# Mutating a minibinder against a Myxococcota recombinase

The target is a resolvase/invertase-type recombinase catalytic domain-containing protein from Myxococcota.

Target sequence: MDPVWQRLWLRCQQHDWQSLAFIGSSKRDPDGVLEIAHGMARLASELGQELTVFDARNLGLKDMGRMLAQIQSITSRGKRCIVVLKLVTENATTVPMAQNVDAALLGVFIGETSVIAASRTVDEVGRPKFLGSVVLNASLAK

Starting binder: EKYAIFYDFKDGKFFLITPEGVIEVKSLKSFEEATKDFSSETRKRAIKEFKEHIKIVLKENGIPLSLL

Co-folded model of the target and the binder:
């Protein structure tokens, strides 16, 4: 278990949530956010917790209702999930998805995440939804 | 060195997360002190990342940060 990932996970756990939107985009590492979310699921499993990861990066509006129903089924059983999403500038479905889960975390890829794209995402989803933002880089991902 | 830079929206605070612990950082100067034991290459990268993260945070919220 990576101590840095463990400490980040514990800090996120200080806030009361069952469903978490993990929002971030990278062209250089398009699966980076998803890989981190899977790492958190492995950490949760090591701690005896169930954490389901939903890949909603390319989710269309037509499939949103089905995914939200799956999320609600998991949270109604007292379990947790992470929903991986792109910045709103890359997939507008991120807004309604993030608004219908308990909390959001913004992933920042230095050199790629524009200040404008990040700001628009926070504004459109709603700042009160966000726990925080984390810089994602090669040392954190690996 | 592994680390994460996390900004907590609820508390309006930056944290440097390392294998040794979690350190609140209130300014660029305190971040530079907190990373003094990083290798030169890693420290330079971490400082750059913190500066860029600050820019995003300043744009996103109305809570001022001290950069002293």
């Amino acid at each position: 278990m990576d101590p840095v990932w463990q400490r980040l996970w514990l800090r996120c756990q200080q806030h009361d949530w069952q469903s978490l939107a993990f929002i971030g985009s990278s062209k250089r590492d398009p699966d980076g956010v998803l890989e981190i979310a899977h790492g958190m699921a492995r950490l949760a499993s090591e701690l005896g917790q169930e954490l389901t990861v939903f890949d909603a990066r390319n989710l269309g509006l037509k499939d949103m209702g089905r995914m939200l129903a799956q999320i609600q089924s998991i949270t109604s059983r007292g379990k947790r999930c992470i929903v991986v999403l792109k910045l709103v500038t890359e997939n507008a479905t991120t807004v309604p998805m993030a608004q219908n889960v308990d909390a959001a975390l913004l992933g920042v890829f230095i050199g790629e995440t524009s200040v404008i794209a990040a700001s628009r995402t926070v504004d459109e989803v709603g700042r009160p939804k966000f726990l925080g933002s984390v810089v994602l880089n090669a040392s954190l991902a690996k | 060195e592994k680390y994460a830079i996390f900004y907590d929206f609820k508390d309006g605070k930056f944290f440097l997360i390392t294998p040794e612990g979690v350190i609140e950082v209130k300014s660029l100067k305190s971040f530079e002190e907190a990373t003094k034991d990083f290798s030169s290459e890693t420290r330079k990268r971490a400082i750059k990342e913190f500066k860029e993260h600050i820019k995003i945070v300043l744009k996103e919220n109305g809570i001022p940060l001290s950069l002293l």

Every structure and binding outcome here is predicted by computation, not measured.

## Candidate 1: I17L, E49D, E60Q

Q: The binder's I17, in strand 2, touches target V4, R7 and L8. In helix 2, E49 meets target I110 and V135 and hydrogen-bonds to N137, while E60 lies against S119 and V122. What do these conservative mutations do?

A: They bring a predicted gain, making this the parent for further mutations. L17 loses target V4, D49 loses N137, and Q60 only grazes its neighbors. Removing a charge near hydrophobic V122 may help, but no mutation can be credited alone.

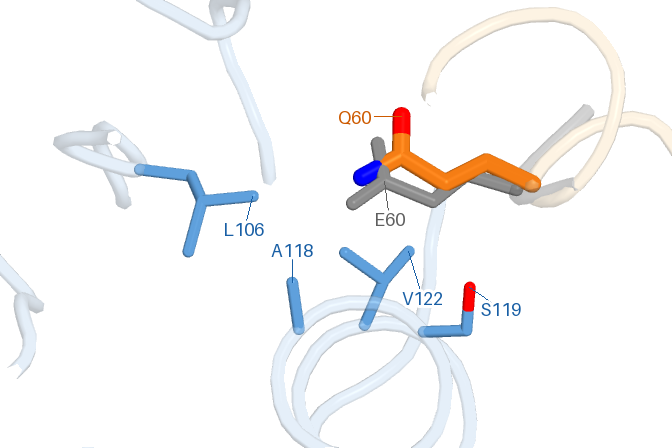
E60Q beside target L106, A118, S119 and V122, with the old side chain gray, the new one orange and target residues blue. Only one of the repeated predictions is pictured each time, with dashes for its possible hydrogen bonds; some don't hold up in repeat predictions, and the text doesn't count them.

## Candidate 2: E1D

Q: The binder's first residue has no lasting target contact. Does shortening it matter?

A: Predicted binding is essentially unchanged, and the parent stays. D1 keeps the charge and likewise finds no steady partner.

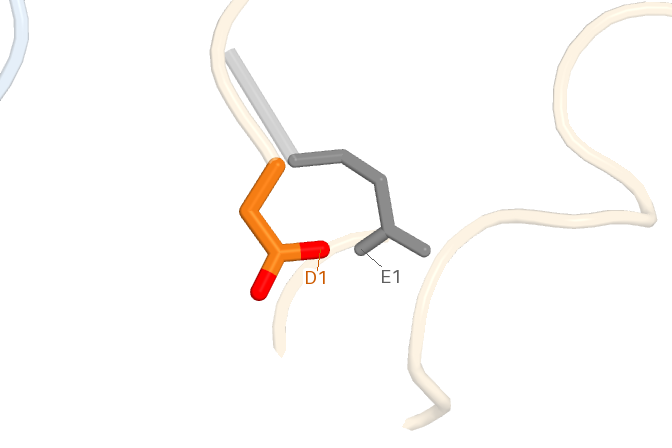
E1D, with no target residue close enough to draw.

## Candidate 3: Y7R

Q: In strand 1, the binder's Y7 pairs backbone to backbone with target S133. How does arginine fare here?

A: It is disfavored by the calculation and dropped. The backbone hydrogen bond survives, but the new positive charge sits near target R127, so repulsion is a plausible cause.

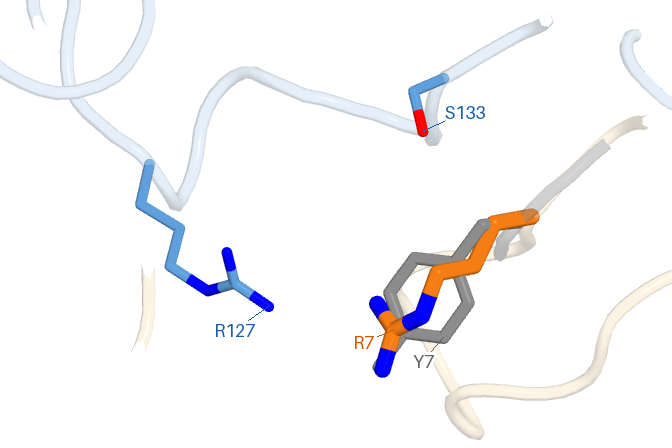
Y7R with target R127 and S133.

## Candidate 4: F9Y

Q: The binder's loop residue F9 nestles against target R127 and F130 through S133, with a backbone hydrogen bond to L131. What does adding a hydroxyl do?

A: The calculation has no real preference, so F9 stays. Tyrosine keeps the bond and most contacts, suggesting that either ring fits.

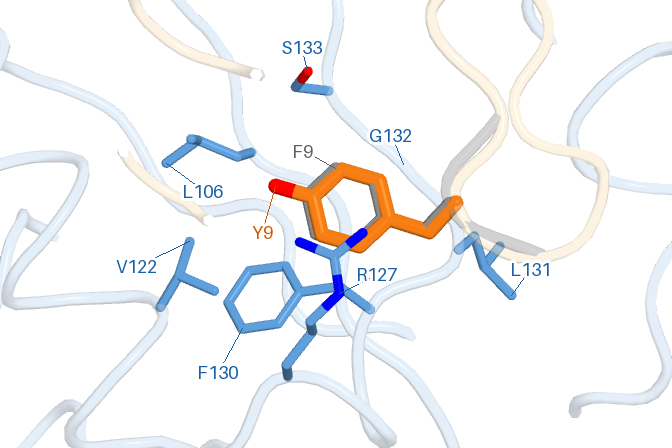
F9Y among target V122, R127, F130, L131 and G132.

## Candidate 5: F15D, P19R, E52K

Q: Binder F15, in strand 2, rests on target R11. Loop residue P19 touches target P3 and V4 and bonds through its backbone to R7, while E52, in helix 2, meets I110. What if all three change charge?

A: This candidate is predicted to bind worse and is set aside. Salt bridges form from D15 to target R11 and from R19 to target D2, and K52 still meets I110. Exposed charge pairs may not repay the loss of an aromatic ring and a rigid proline, though the effects cannot be separated.

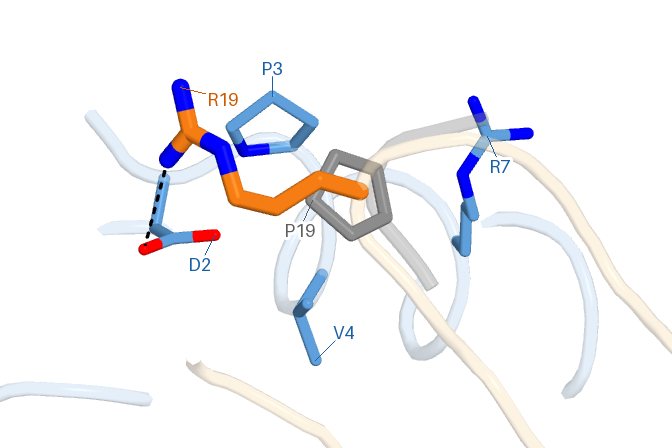
P19R with target D2, P3, V4 and R7.

## Candidate 6: F9L, L17N

Q: Binder F9 lies along target R127 and F130 through S133, and L17 against target R7 and L8. What if the first shrinks and the second turns polar?

A: The predicted loss is large, and neither is kept. L9 retains its backbone bond but covers only target R127 and F130, while N17 scarcely reaches the target. Lost hydrophobic contact at either site could be responsible.

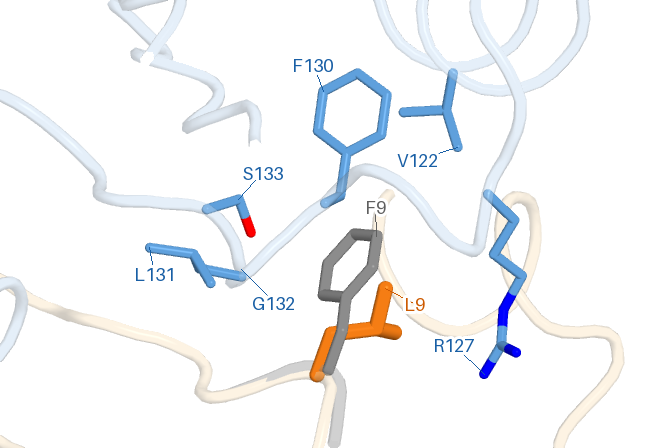
F9L near target R127, F130, L131, G132 and S133.

## Candidate 7: I56M

Q: In helix 2, binder I56 touches target V115. How does an unbranched side chain compare?

A: Methionine is expected to help, and this becomes the parent. M56 keeps target V115 and also reaches V108, probably because a longer, flexible chain fits this hydrophobic patch more closely.

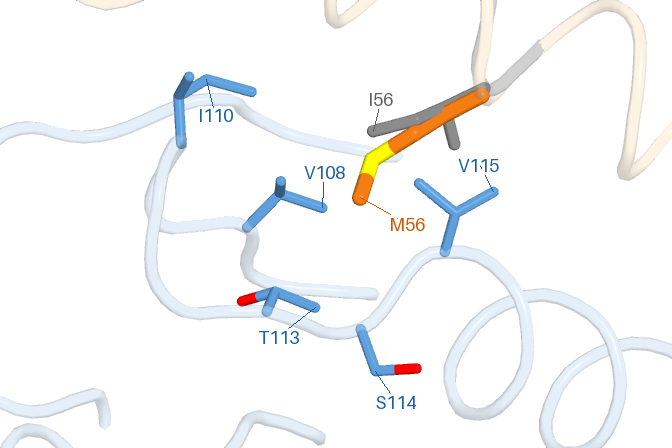
I56M with target V108, I110, T113 and V115.

## Candidate 8: A4V, F6Y, F15M

Q: In the binder's strand 1, A4 only skims the target, while F6 contacts target R11, L105 and G132. Binder F15 also leans on R11. What comes of changing them together?

A: The result is expected to be a weaker binder, so the parent stands. The valine reaches target V4 and V134, Y6 hydrogen-bonds to the target's L131 backbone, and M15 keeps R11. These contacts do not explain the loss, though burying a hydroxyl among hydrophobic residues may be costly.

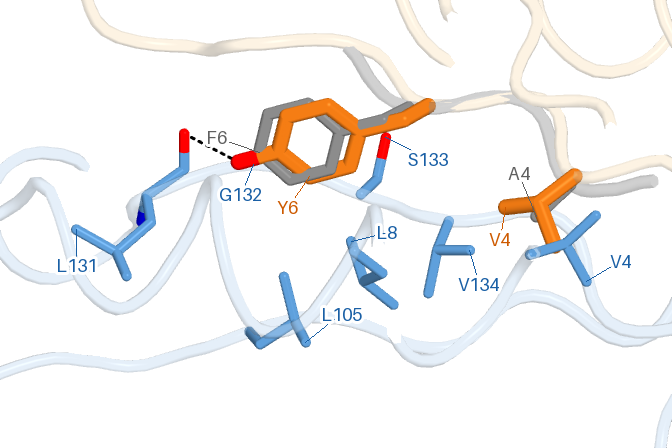
F6Y and A4V amid target V4, L8, L105, L131 and V134.

## Candidate 9: K48Y, K59V

Q: On helix 2, binder K48 has no stable partner on the target, and K59 touches target V115. What happens when both lysines go?

A: The pair is favored by the calculation and joins the parent. Y48 settles against target I110, and V59 keeps V115. Both partners are hydrophobic and plausibly prefer uncharged neighbors, but either mutation could carry the gain.

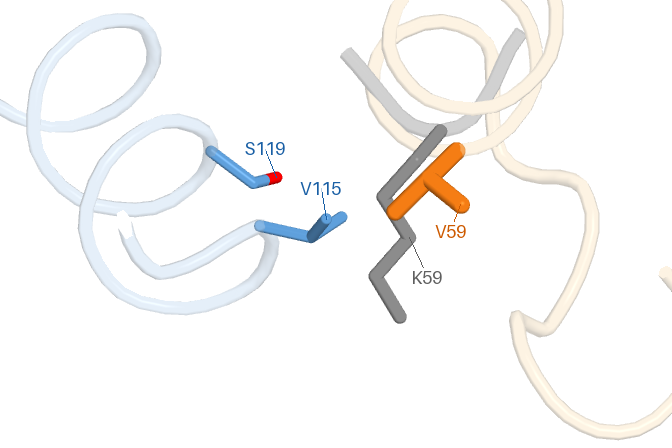
K59V beside target V115 and S119.

## Candidate 10: G12N, G21A

Q: Binder G12, in strand 2, makes no persistent contact, and G21, in strand 3, brushes target R7. Does giving them side chains matter?

A: Predicted binding stays level, and the glycines remain. N12 merely grazes target R127 and A21 still brushes R7, apparently too lightly to count.

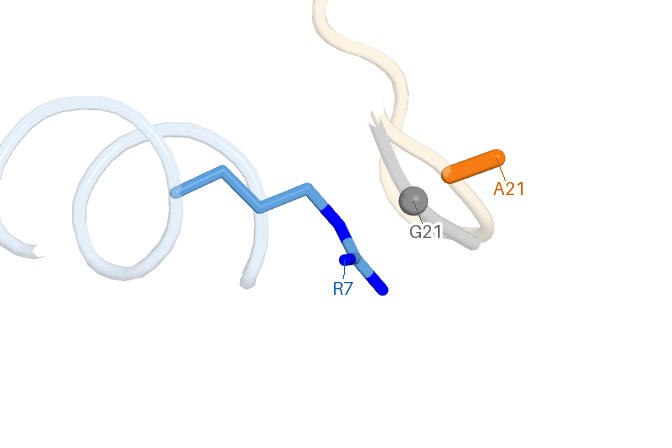
G21A near target R7.

## Candidate 11: Y7L, V57Q

Q: Binder Y7 bonds to target S133 through its backbone, while V57, in helix 2, has no regular target contact. What do leucine and glutamine bring?

A: Together they are expected to hurt, and are discarded. L7 keeps the bond and Q57 gains one to target R127, but binder F9 loses target V122 and binder V59 loses V115. The mutations may disturb how the binder supports its contact residues.

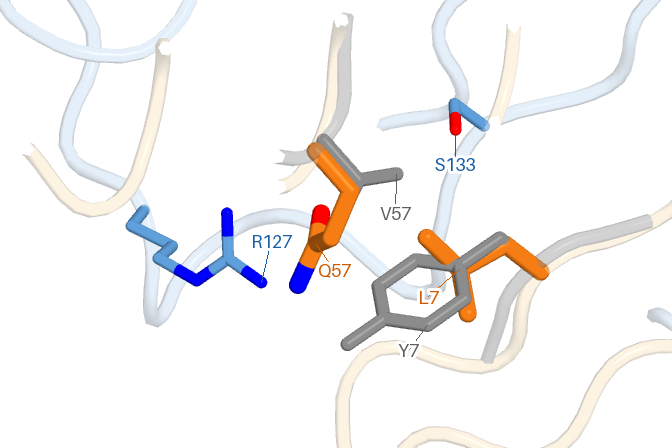
Y7L and V57Q with target R127 and S133.

## Candidate 12: G21A, D37G, V57Q

Q: Binder G21 skims target R7, while V57 and loop residue D37 have no steady hold on the target. How does this combination fare?

A: It gives a predicted loss and is not kept. Q57 hydrogen-bonds to target S133, yet binder F6, F9 and L17 lose target L8, V122 and R7, respectively. V57Q, shared with the previous candidate, is a suspect, although G37 could also loosen its loop.

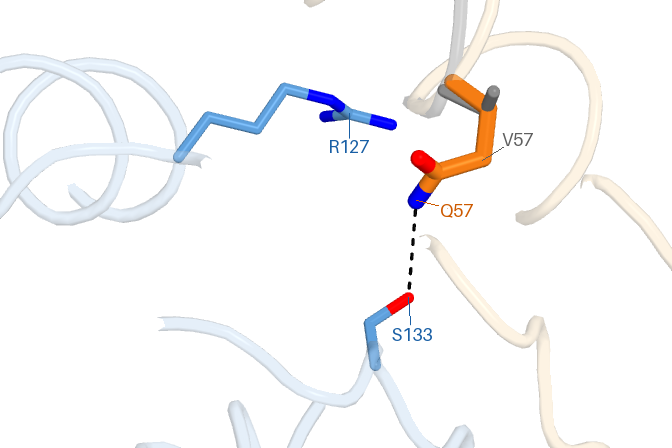
V57Q with target R127 and S133.

## Candidate 13: Y3W, Q60R

Q: The binder's loop residue Y3 lightly touches target V4, N137 and L140, and Q60 rests on target S119. What follows from enlarging both?

A: The candidate is predicted to bind far worse and is dropped. W3 meets target N137, while R60 hydrogen-bonds to S119 and forms a salt bridge with D123. However, binder F9, M56 and V59 lose target V122, A118 and V115, respectively. Arginine may be crowding that target helix, though tryptophan could share the blame.

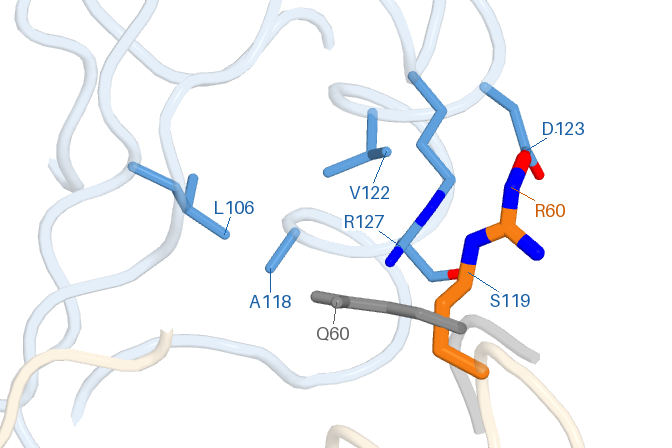
Q60R among target A118, S119, V122, D123 and R127.

## Candidate 14: F6L, E52D

Q: Binder F6 sits against target L8, R11 and L105, and E52 against target I110. What follows from shrinking both?

A: The calculation disfavors the pair, leaving the parent in place. D52 keeps its contact, but L6 holds only target R11. Losing the ring's reach to the target leucines is a likely cause, though F6L is not tested alone.

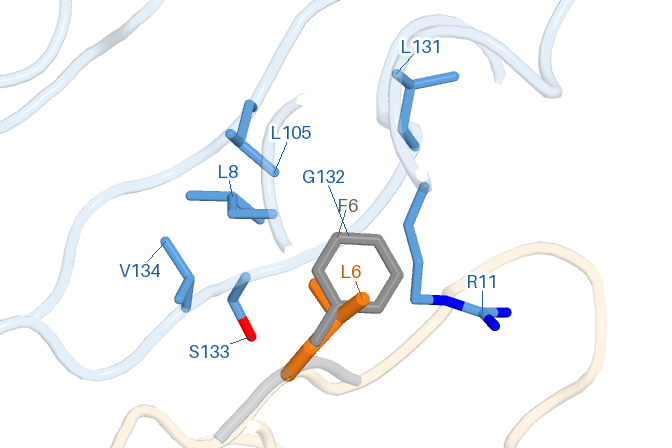
F6L with target L8, R11 and L105.

## Candidate 15: V22I, Y48W

Q: Binder V22, in strand 3, contacts target R7, and Y48 contacts target I110. Does extra bulk make a difference?

A: The prediction hardly moves, so neither is adopted. Both keep the same partners, suggesting that the smaller residues already suffice.

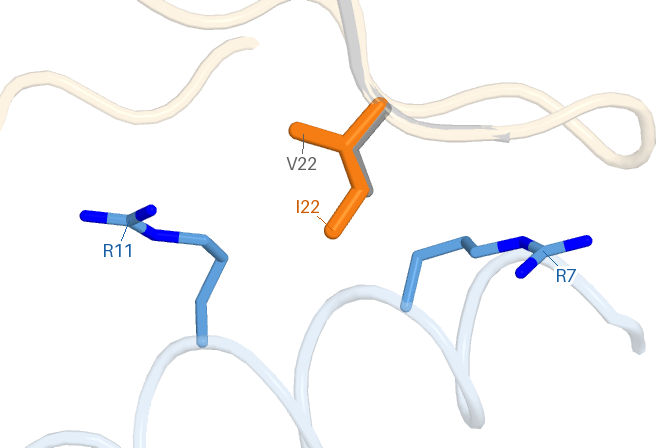
V22I beside target R7 and R11.

## Candidate 16: P19E

Q: Binder P19 touches target V4, and its backbone hydrogen-bonds to target R7. How does an acid do in this loop?

A: It is expected to bind about as well, and the parent keeps proline. E19 gives up V4 but preserves the bond, which may matter more than the side chain.

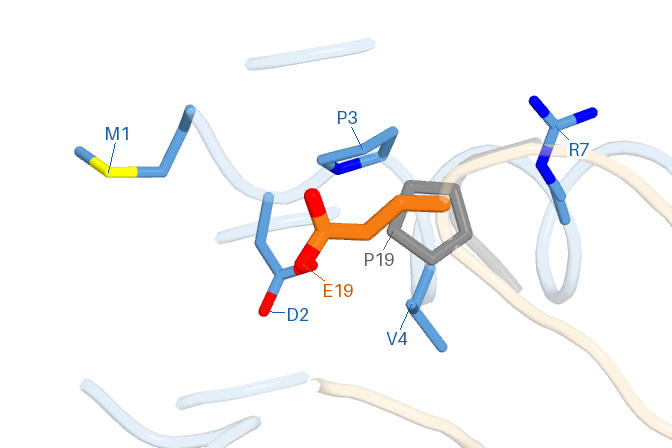
P19E near target D2, P3, V4 and R7.

## Candidate 17: E1D, E41K, T42S

Q: Binder E1 has no consistent target contact, nor do E41 and T42 in helix 2. What do two trims and a charge reversal do?

A: They are roughly neutral in the calculation and are left behind. D1 just brushes target S139, and the others stay off the interface, which probably explains the indifference.

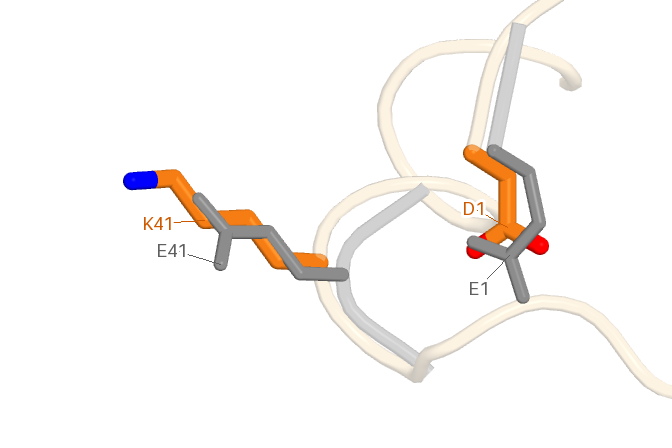
E1D and E41K, with no target residue near enough to show.

## Candidate 18: G21A

Q: Binder G21 makes glancing contact with target R7. What does alanine do on its own?

A: No clear change is predicted, and the parent stays. A21 remains at the fringe, and binder L17 loses target R7 without apparent cost. This points toward D37G or V57Q in candidate 12's loss.

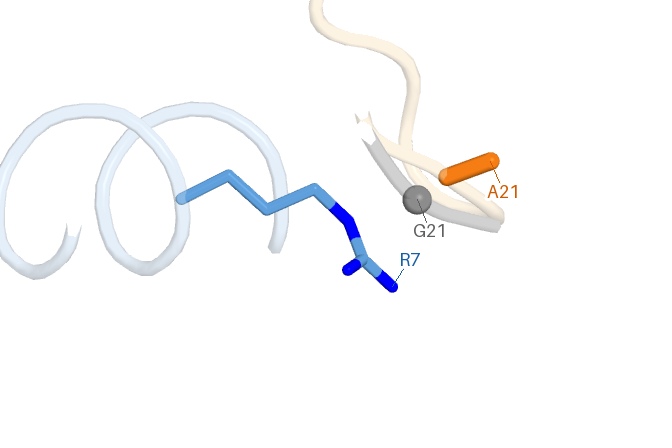
G21A beside target R7.

## What this target wants from a binder

The best design is candidate 9, carrying I17L, K48Y, E49D, I56M, K59V and E60Q. It is predicted to bind far better than the start, with a confidently modelled interface.

Final binder: EKYAIFYDFKDGKFFLLTPEGVIEVKSLKSFEEATKDFSSETRKRAIYDFKEHIKMVLVQNGIPLSLL

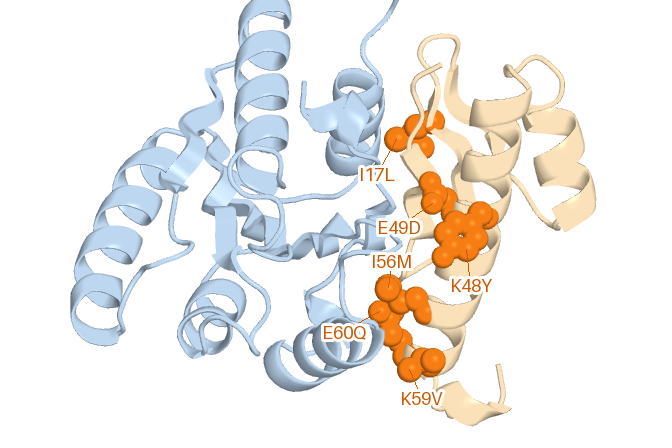
The final complex, with the target pale blue, the binder pale orange and side chains that differ from the start as orange spheres.

The predictions favor a binder whose backbone at positions 5, 7 and 9 pairs with target V135, S133 and L131. Alongside it, they favor phenylalanine at 6, against target L8, R11 and L105, and phenylalanine or tyrosine at 9, against target R127 and F130. The binder's hydrophobic F15, L17 and V22 cover the target helix bearing R7, L8 and R11, while positions 18 and 19 bond to R7 through their backbones.

On helix 2, the clearest preference is methionine at 56, reaching target V108, V115 and A118. Binder H53 hydrogen-bonds to target S133. The other favored residues there arrive in groups: Y48 and D49 on target I110, V59 on V115, and neutral Q60 on S119.

The calculations argue against arginine at binder position 7. Less certainly, since these mutations come with others, they discourage leucine at 6 or 9, polar residues at 17 or 57, and arginine at 60. Across these candidates, preserving hydrophobic contact appears more valuable than adding a salt bridge or hydrogen bond.